Designing an antibody Fv against a Microbacteriaceae cupin domain-containing protein

The target sequence is MNDGQGTAAISIIEDVRAGSPLPAEGMGHATVLAHPDVRIVVLSFAAGHILPGHSAPFPLLMQALDGELVVRTAEQEIALRPGAVLRLDAALRHEVEAVIDSRLMLTLMTKK

The starting Fv, heavy chain (HC) and light chain (LC), is VH: EVQLQQSGTVLARPGASVKMSCEASGYLYFESDIHWVKQRPGQGLEWIGAIFLHTGEISYIQKFKGKAKLTAVTSTTSVYMELSSLTNEDSAVYYCTLEEDISEDRYWGQGTLVTVSA VL: EIVLTQSPVTLSVTPGDSVSLSCRASRDVDIDLHWFQQTSHESPRLLIKYADFHHSGIPSRFSGSGSGTDFTLSINSVETEDFGMYFCQQGATSPYTFGGGTKLEIK

Backbone model:
Amino acid sequence: MNDGQGTAAISIIEDVRAGSPLPAEGMGHATVLAHPDVRIVVLSFAAGHILPGHSAPFPLLMQALDGELVVRTAEQEIALRPGAVLRLDAALRHEVEAVIDSRLMLTLMTKK
Amino acid sequence: EVQLQQSGTVLARPGASVKMSCEASGYLYFESDIHWVKQRPGQGLEWIGAIFLHTGEISYIQKFKGKAKLTAVTSTTSVYMELSSLTNEDSAVYYCTLEEDISEDRYWGQGTLVTVSA
Amino acid sequence: EIVLTQSPVTLSVTPGDSVSLSCRASRDVDIDLHWFQQTSHESPRLLIKYADFHHSGIPSRFSGSGSGTDFTLSINSVETEDFGMYFCQQGATSPYTFGGGTKLEIK
Repeated sequence: MNDGQGTAAISIIEDVRAGSPLPAEGMGHATVLAHPDVRIVVLSFAAGHILPGHSAPFPLLMQALDGELVVRTAEQEIALRPGAVLRLDAALRHEVEAVIDSRLMLTLMTKK
Repeated sequence: EVQLQQSGTVLARPGASVKMSCEASGYLYFESDIHWVKQRPGQGLEWIGAIFLHTGEISYIQKFKGKAKLTAVTSTTSVYMELSSLTNEDSAVYYCTLEEDISEDRYWGQGTLVTVSA
Repeated sequence: EIVLTQSPVTLSVTPGDSVSLSCRASRDVDIDLHWFQQTSHESPRLLIKYADFHHSGIPSRFSGSGSGTDFTLSINSVETEDFGMYFCQQGATSPYTFGGGTKLEIK
């Protein structure tokens, strides 16, 4: 559901990492932008943490802000480093592992 | 899997208040929002309000502003709804639901029956 | 406030029939439309999220379609456990309203 979303014509996030401290263990979660057509979330991983297999009902982009992650699907294992953009279809199941302390930015495209 | 456990049946008199609970158990991968829904016997579902755990924002439908009060404990897995100034119209089953971010999976509690009688 | 109008109000069928349930929104909700099932004496459960995506564990005989203001839930070959109430809910704009429901009952 879309409650808490901004409707401003222009939104700027000056530093997507500001609310996303690296945890001592496990994973952190921060929504950094919520608009009717896009949601941006930063996930903060301690080294070695695995986000188990899941899917989203939206197409999404994945970008490492720092660190290094591995994204696994049924068919592929993809190393994700800063500078790369990975796009996944809606409903595609995937798992994410942080090789080292990492911050992962997700951009969910929430409208058709 | 996430499961939502709600507090037990409440028998109350008109004018009283009731506070009911919703507790999530199981593993949550992502931040979650908790919504509350009313269902009178033989009737449909009526959205009451929500607490958005990632921002702390609380929202109510206009009809329930001042009637319902949503709170959470320091843990993000337990939330409460208090209904005040009870009348017979408040006799219903009240559900909590959890919506998980990213996956958009939804879970429903078993409901809390509130009966208001003189 | 967005009004969701479900039709028909009641649908009487024999197991094995295929049916379609309608939900129409008073305003454009894009794909933020979700379908729930409530069988007697139980909590609702999510069937279809975001117009056409199955919730985990939902049988393939359920399918959803639509966008904008006109949405359909289809049930291919109704089974005895499918009888009950079906509700739509929009998630586009708070308050996140429900439709009035469609009762699926045995003929």

Numbering is sequential along each chain, and residues without an HC or LC label belong to the target. The structures here are models, so every effect on binding is computed rather than measured.

The site spans strand residues such as H29, R39, V41 and L51, the N-terminal M1 to D3, the loop around P57 and F58, and the C-terminal K111 and K112. The HC covers the strands, the LC reaches the C-terminus, and both meet M1 and P57.

What happens with HC F to H at position 52 and D to E at 101, plus LC D to H at 32 and S to P at 94?

Prediction: Binding is predicted to weaken. The pose shifts, HC H52 loses contact with D3, and LC H32 rests against D3 instead of hydrogen bonding to N2. HC E101 keeps the R39 salt bridge but bonds to T31 rather than H29. The starting design stays.

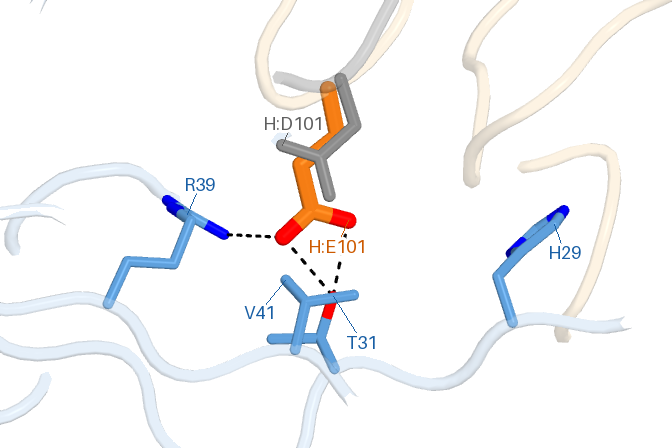
HC D to E at position 101 near H29, T31 and R39, with the old side chain gray, the new one orange and the target blue. Each close-up shows one of several predicted models, with close polar atoms joined by dashes; some don't hold up in repeat predictions, and the text doesn't count them.

How does the starting design fare with HC Y to L at position 27, plus LC D to T at 30 and G to M at 91?

Prediction: The predicted effect is strongly negative, and no reliable complex emerges. LC D30 had held K111 and the K112 backbone, and LC G91 the N2 backbone. Losing an acid beside two lysines may contribute.

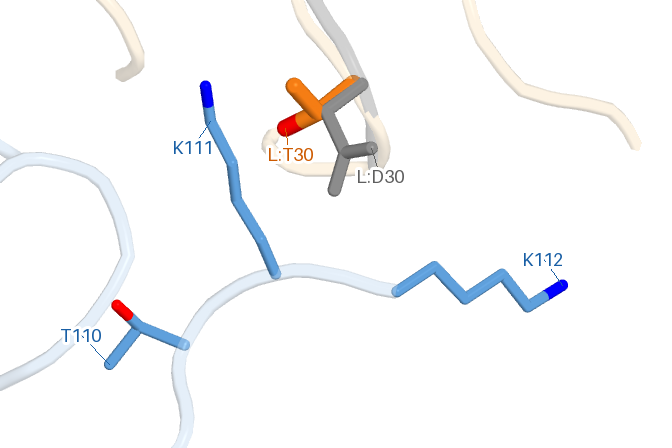
LC D to T at position 30, overlaid on the earlier pose near K111 and K112.

What about HC S to N at position 103, with LC D to N at 32 and G to I at 91?

Prediction: Predicted binding is weaker. LC I91 keeps the backbone bond to N2 and adds contact with M1, but LC N32 only grazes N2. HC F30 and D101 also lose H29, which may outweigh the gain.

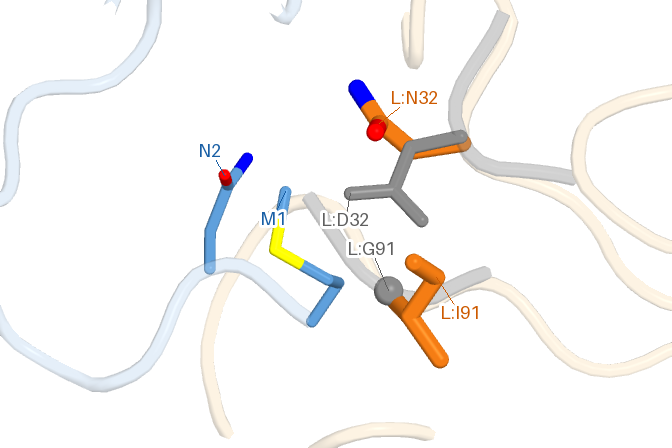
LC G to I at position 91 and D to N at 32, near M1 and N2.

Suppose the edits are HC Y to H at position 27, F to L at 52 and D to W at 101, with LC Y to F at 96?

Prediction: This mutant is predicted to be very harmful, and its placement is uncertain. Tryptophan cannot replace the salt bridge from HC D101 to R39, and phenylalanine lacks the hydroxyl of LC Y96, which bonded to the N2 and D3 backbone. Either could matter.

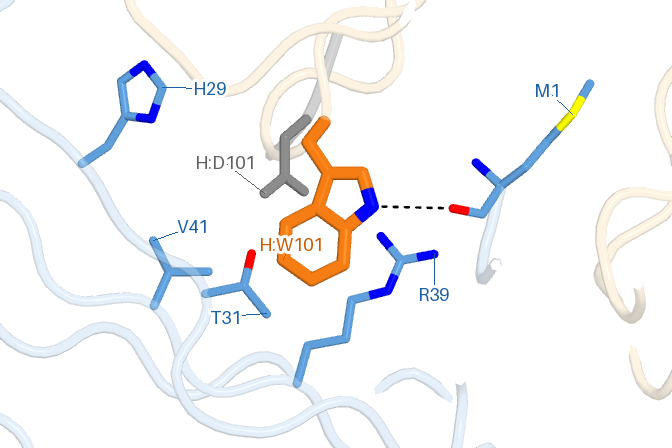
HC D to W at position 101, near H29, T31 and R39.

What follows from HC D to N at position 101 and LC Q to E at 89?

Prediction: The predicted effect is negative. Neutral HC N101 gives up H29 and the salt bridge, leaving a backbone hydrogen bond with R39, while LC E89 loses M1. Charge at HC 101 probably matters, though it is not tested alone.

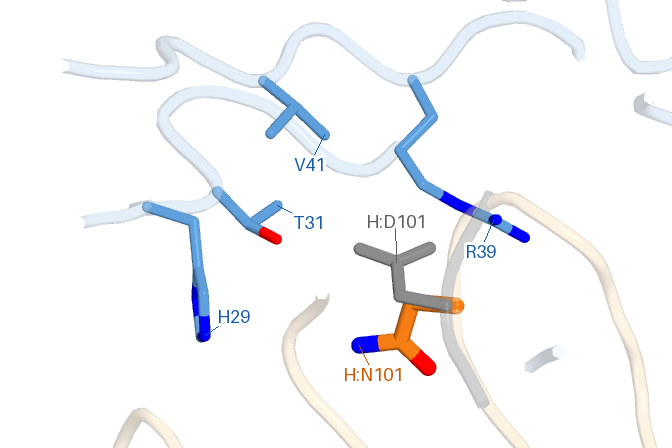
HC D to N at position 101, near H29 and R39.

And HC D to Y at position 101 with LC F to L at 53?

Prediction: Predicted binding is much weaker, with no dependable pose. The pair removes both the acid facing R39 and the ring lying against P57, A90 and A91.

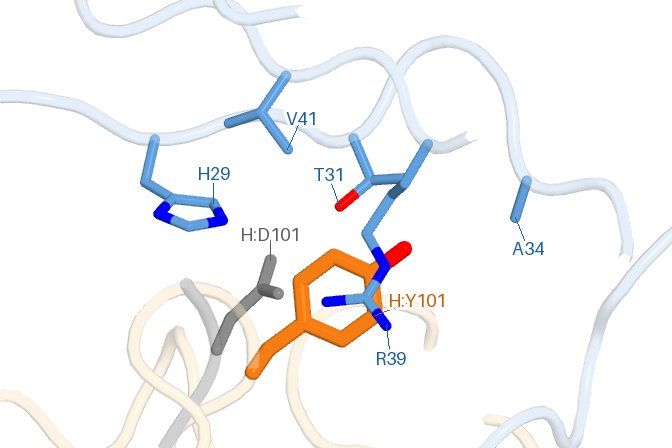
HC D to Y at position 101, overlaid on the earlier pose near H29 and R39.

What do HC I to L at position 102 and LC S to T at 94 do?

Prediction: They are predicted to weaken binding sharply. HC I102 sat against V41 and L108, whereas leucine only brushes A56, P57 and L106. LC 94 had little contact to lose, so side-chain shape at HC 102 is the likelier cause.

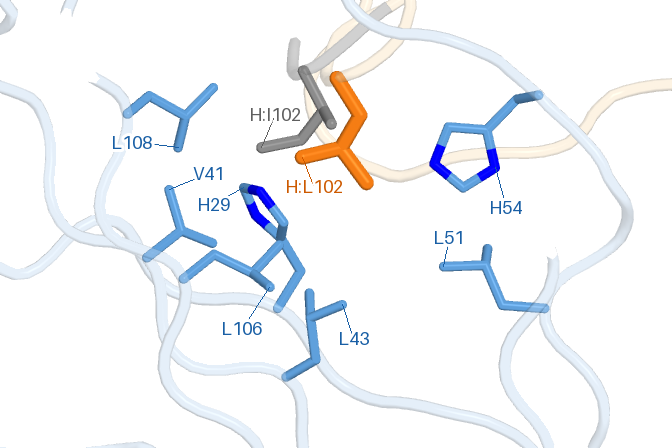
HC I to L at position 102, near V41, L106 and L108.

What happens with HC Y to P at position 29, plus LC D to H at 32 and G to S at 91?

Prediction: Predicted binding is stronger. HC P29 keeps L51 but releases P52, and LC S91 loses the N2 bond. LC H32 moves from N2 to the T110 backbone, and LC I31 gains F58. These contacts may compensate, although LC H32 also appeared in a weaker mutant. All three edits carry forward.

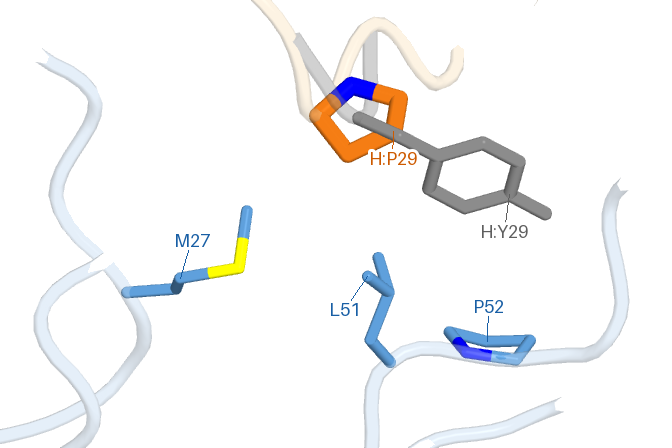
HC Y to P at position 29, near L51 and P52.

How does the best design so far respond to HC D to E at position 101 and I to V at 102?

Prediction: The pair is predicted to be harmful. HC E101 bonds to T31 but forms no salt bridge with R39, and the smaller HC V102 keeps only L106. Both residues lose H29, suggesting a looser hold on the strands.

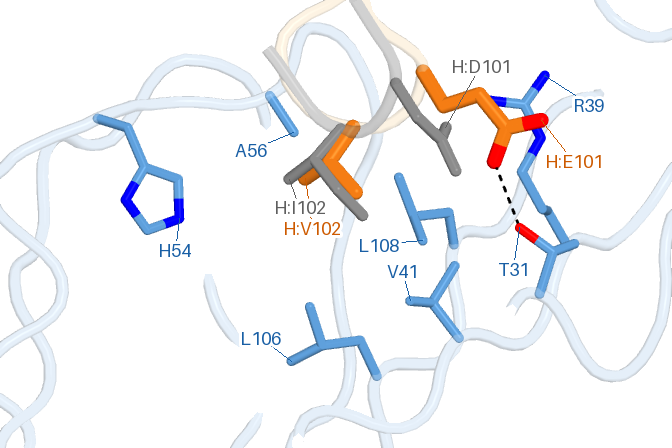
HC I to V at position 102 and D to E at 101, near T31, R39 and L106.

What about HC E to P at position 31, D to W at 33 and D to E at 101, with LC S to P at 94?

Prediction: The predicted effect is positive. HC W33 and LC P94, whose predecessors had no steady contact, now enclose M1, and HC P31 trades a bond to H29 for contact with V41. HC E101 keeps the R39 salt bridge and bonds to T31 and the M1 backbone. Both HC E101 and LC P94 appeared in weaker mutants, so context seems important, perhaps through burial of the greasy methionine. All four edits are kept.

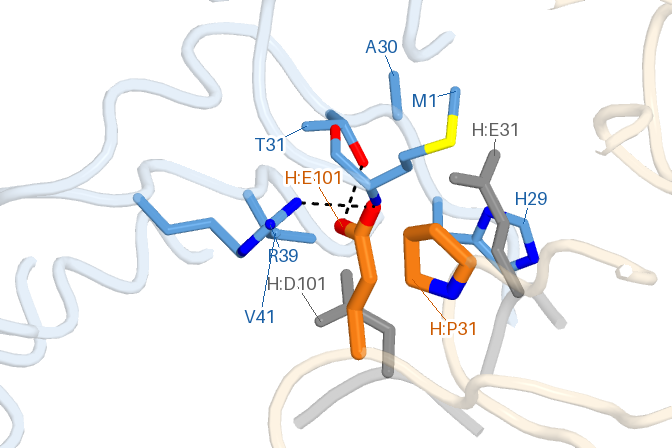
HC D to E at position 101 and E to P at 31, near M1, T31, R39 and V41.

What follows from LC D to Y at position 52, F to P at 53, T to I at 93 and Y to N at 96?

Prediction: The predicted effect is severely negative, leaving no credible pose. LC F53 had covered P57 and A91, and LC Y96 had held M1 and N2. Losing these rings is a plausible cause.

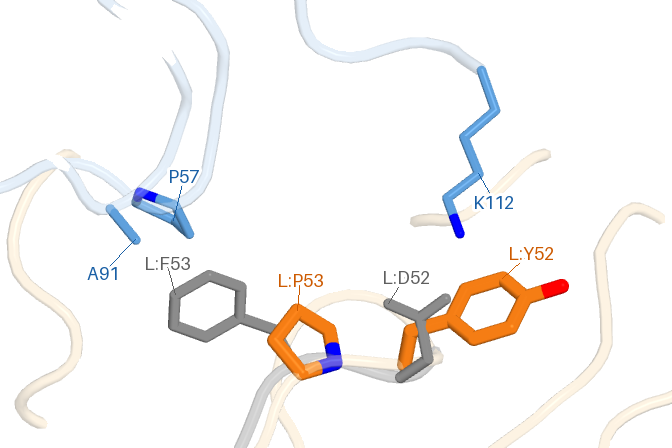
LC D to Y at position 52 and F to P at 53, overlaid on the earlier pose near P57, A91 and K112.

And LC D to S at position 30 with I to L at 31?

Prediction: These edits are predicted to weaken binding. LC S30 loses the K112 backbone bond and scarcely reaches K111, while LC L31 trades F58 for K111. An acid probably suits this lysine-rich end better.

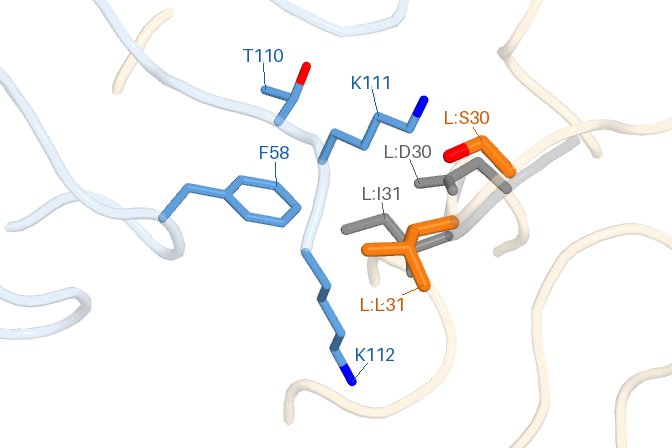
LC I to L at position 31 and D to S at 30, near F58, K111 and K112.

Suppose the edits are HC S to K at position 59, I to L at 102 and S to L at 103, with LC F to Y at 53?

Prediction: Predicted binding is far weaker, and the complex cannot be placed reliably. HC I102 had fitted against V41, L106 and L108. Leucine there is again suspect, but the other edits could contribute.

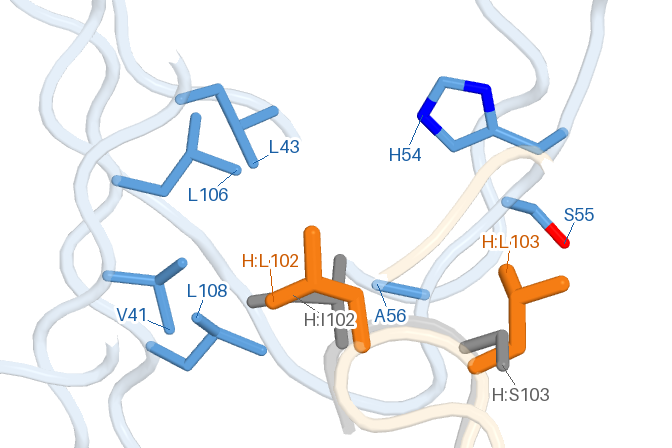
HC I to L at position 102 and S to L at 103, near V41, S55 and L108.

What do HC P to Y at position 29 and S to H at 103 do alongside LC D to Y at 52?

Prediction: They are predicted to be very harmful, with no trustworthy pose. HC P29 touched L51, and the other two residues were marginal. Since the starting design accommodated HC Y29, the contacts offer no clear explanation.

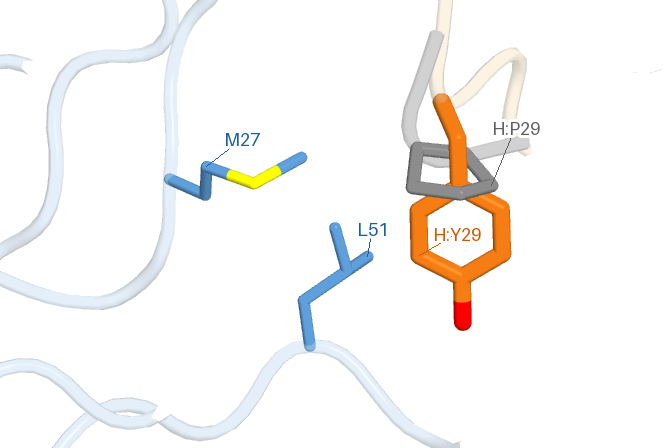
HC P to Y at position 29, near M27 and L51.

What happens with HC H to D at position 54 and LC A to Y at 92?

Prediction: The pair is predicted to strengthen binding. HC D54 keeps the hydrogen bond to H29, though not the packing. LC Y92 retains its backbone bond to N2 and reaches P36. Rings often sit well on proline, which may explain the gain. Both edits carry forward.

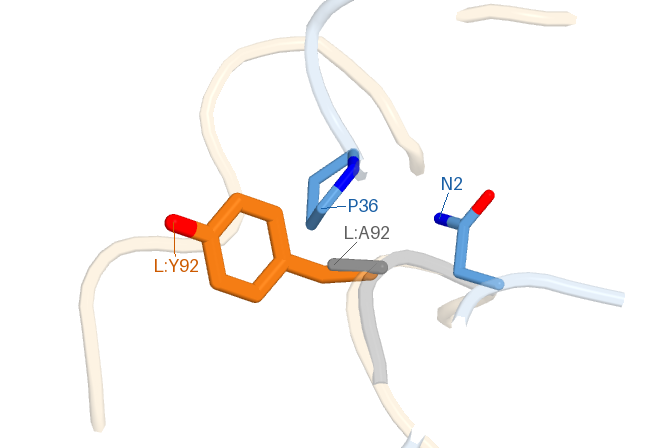
LC A to Y at position 92, near N2 and P36.

How does the best design so far fare with HC P to W at position 31 and E to Q at 104, plus LC P to G at 94?

Prediction: The predicted effect is strongly negative, and no convincing pose remains. HC P31 had fitted against H29 and V41, HC E104 against P57 and L108, and LC P94 against M1, N2 and G4. Tryptophan may crowd the strands, while glycine offers no side chain to pack.

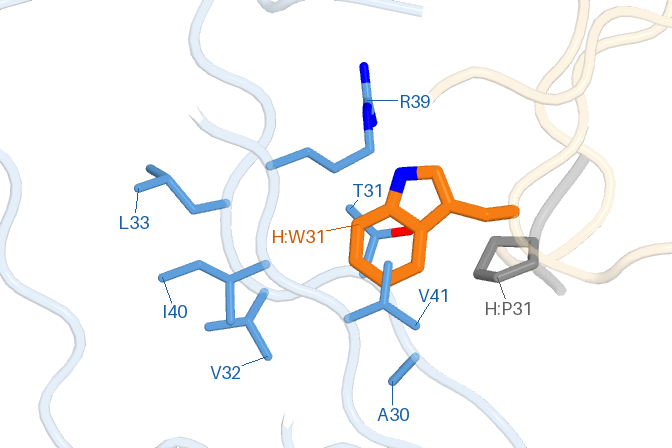
HC P to W at position 31, overlaid on the earlier pose near T31 and V41.

The best design overall carries HC P29, P31, W33, D54 and E101 with LC H32, S91, Y92 and P94. Its predicted binding is far stronger than the starting design's, and its interface is modeled with confidence.

The final sequence is VH: EVQLQQSGTVLARPGASVKMSCEASGYLPFPSWIHWVKQRPGQGLEWIGAIFLDTGEISYIQKFKGKAKLTAVTSTTSVYMELSSLTNEDSAVYYCTLEEEISEDRYWGQGTLVTVSA VL: EIVLTQSPVTLSVTPGDSVSLSCRASRDVDIHLHWFQQTSHESPRLLIKYADFHHSGIPSRFSGSGSGTDFTLSINSVETEDFGMYFCQQSYTPPYTFGGGTKLEIK

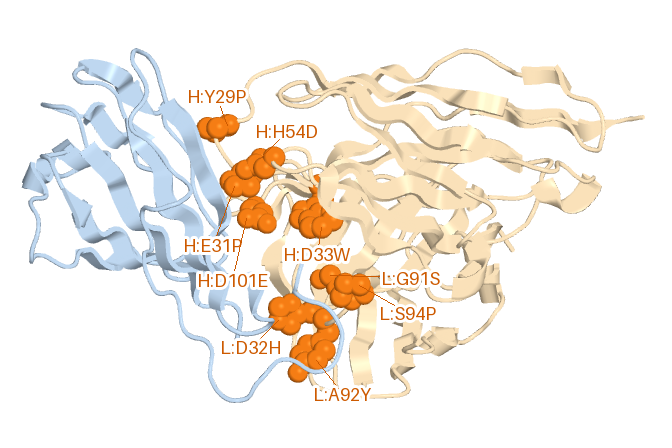
The final complex, with the target pale blue, the binder pale orange and the changed side chains as orange spheres.

Because the edits came in groups, individual preferences are inferences. The predictions favor enclosing M1 with rings such as HC W33, LC P94 and LC Y96, while hydrogen bonding to the N-terminal backbone. On the strands they favor an acid at HC 101 for R39, a hydrogen bond partner at HC 54 for H29, and nonpolar HC F30, P31 and I102 over L43, L51, V41 and L106. Aromatic LC Y50, F53 and Y92 suit F58, P57 and P36, and acids at LC 30 and 52 suit the C-terminal lysines. The predictions argue against neutral or aromatic residues at HC 101, leucine or valine at HC 102, and giving up LC D30, F53 or Y96.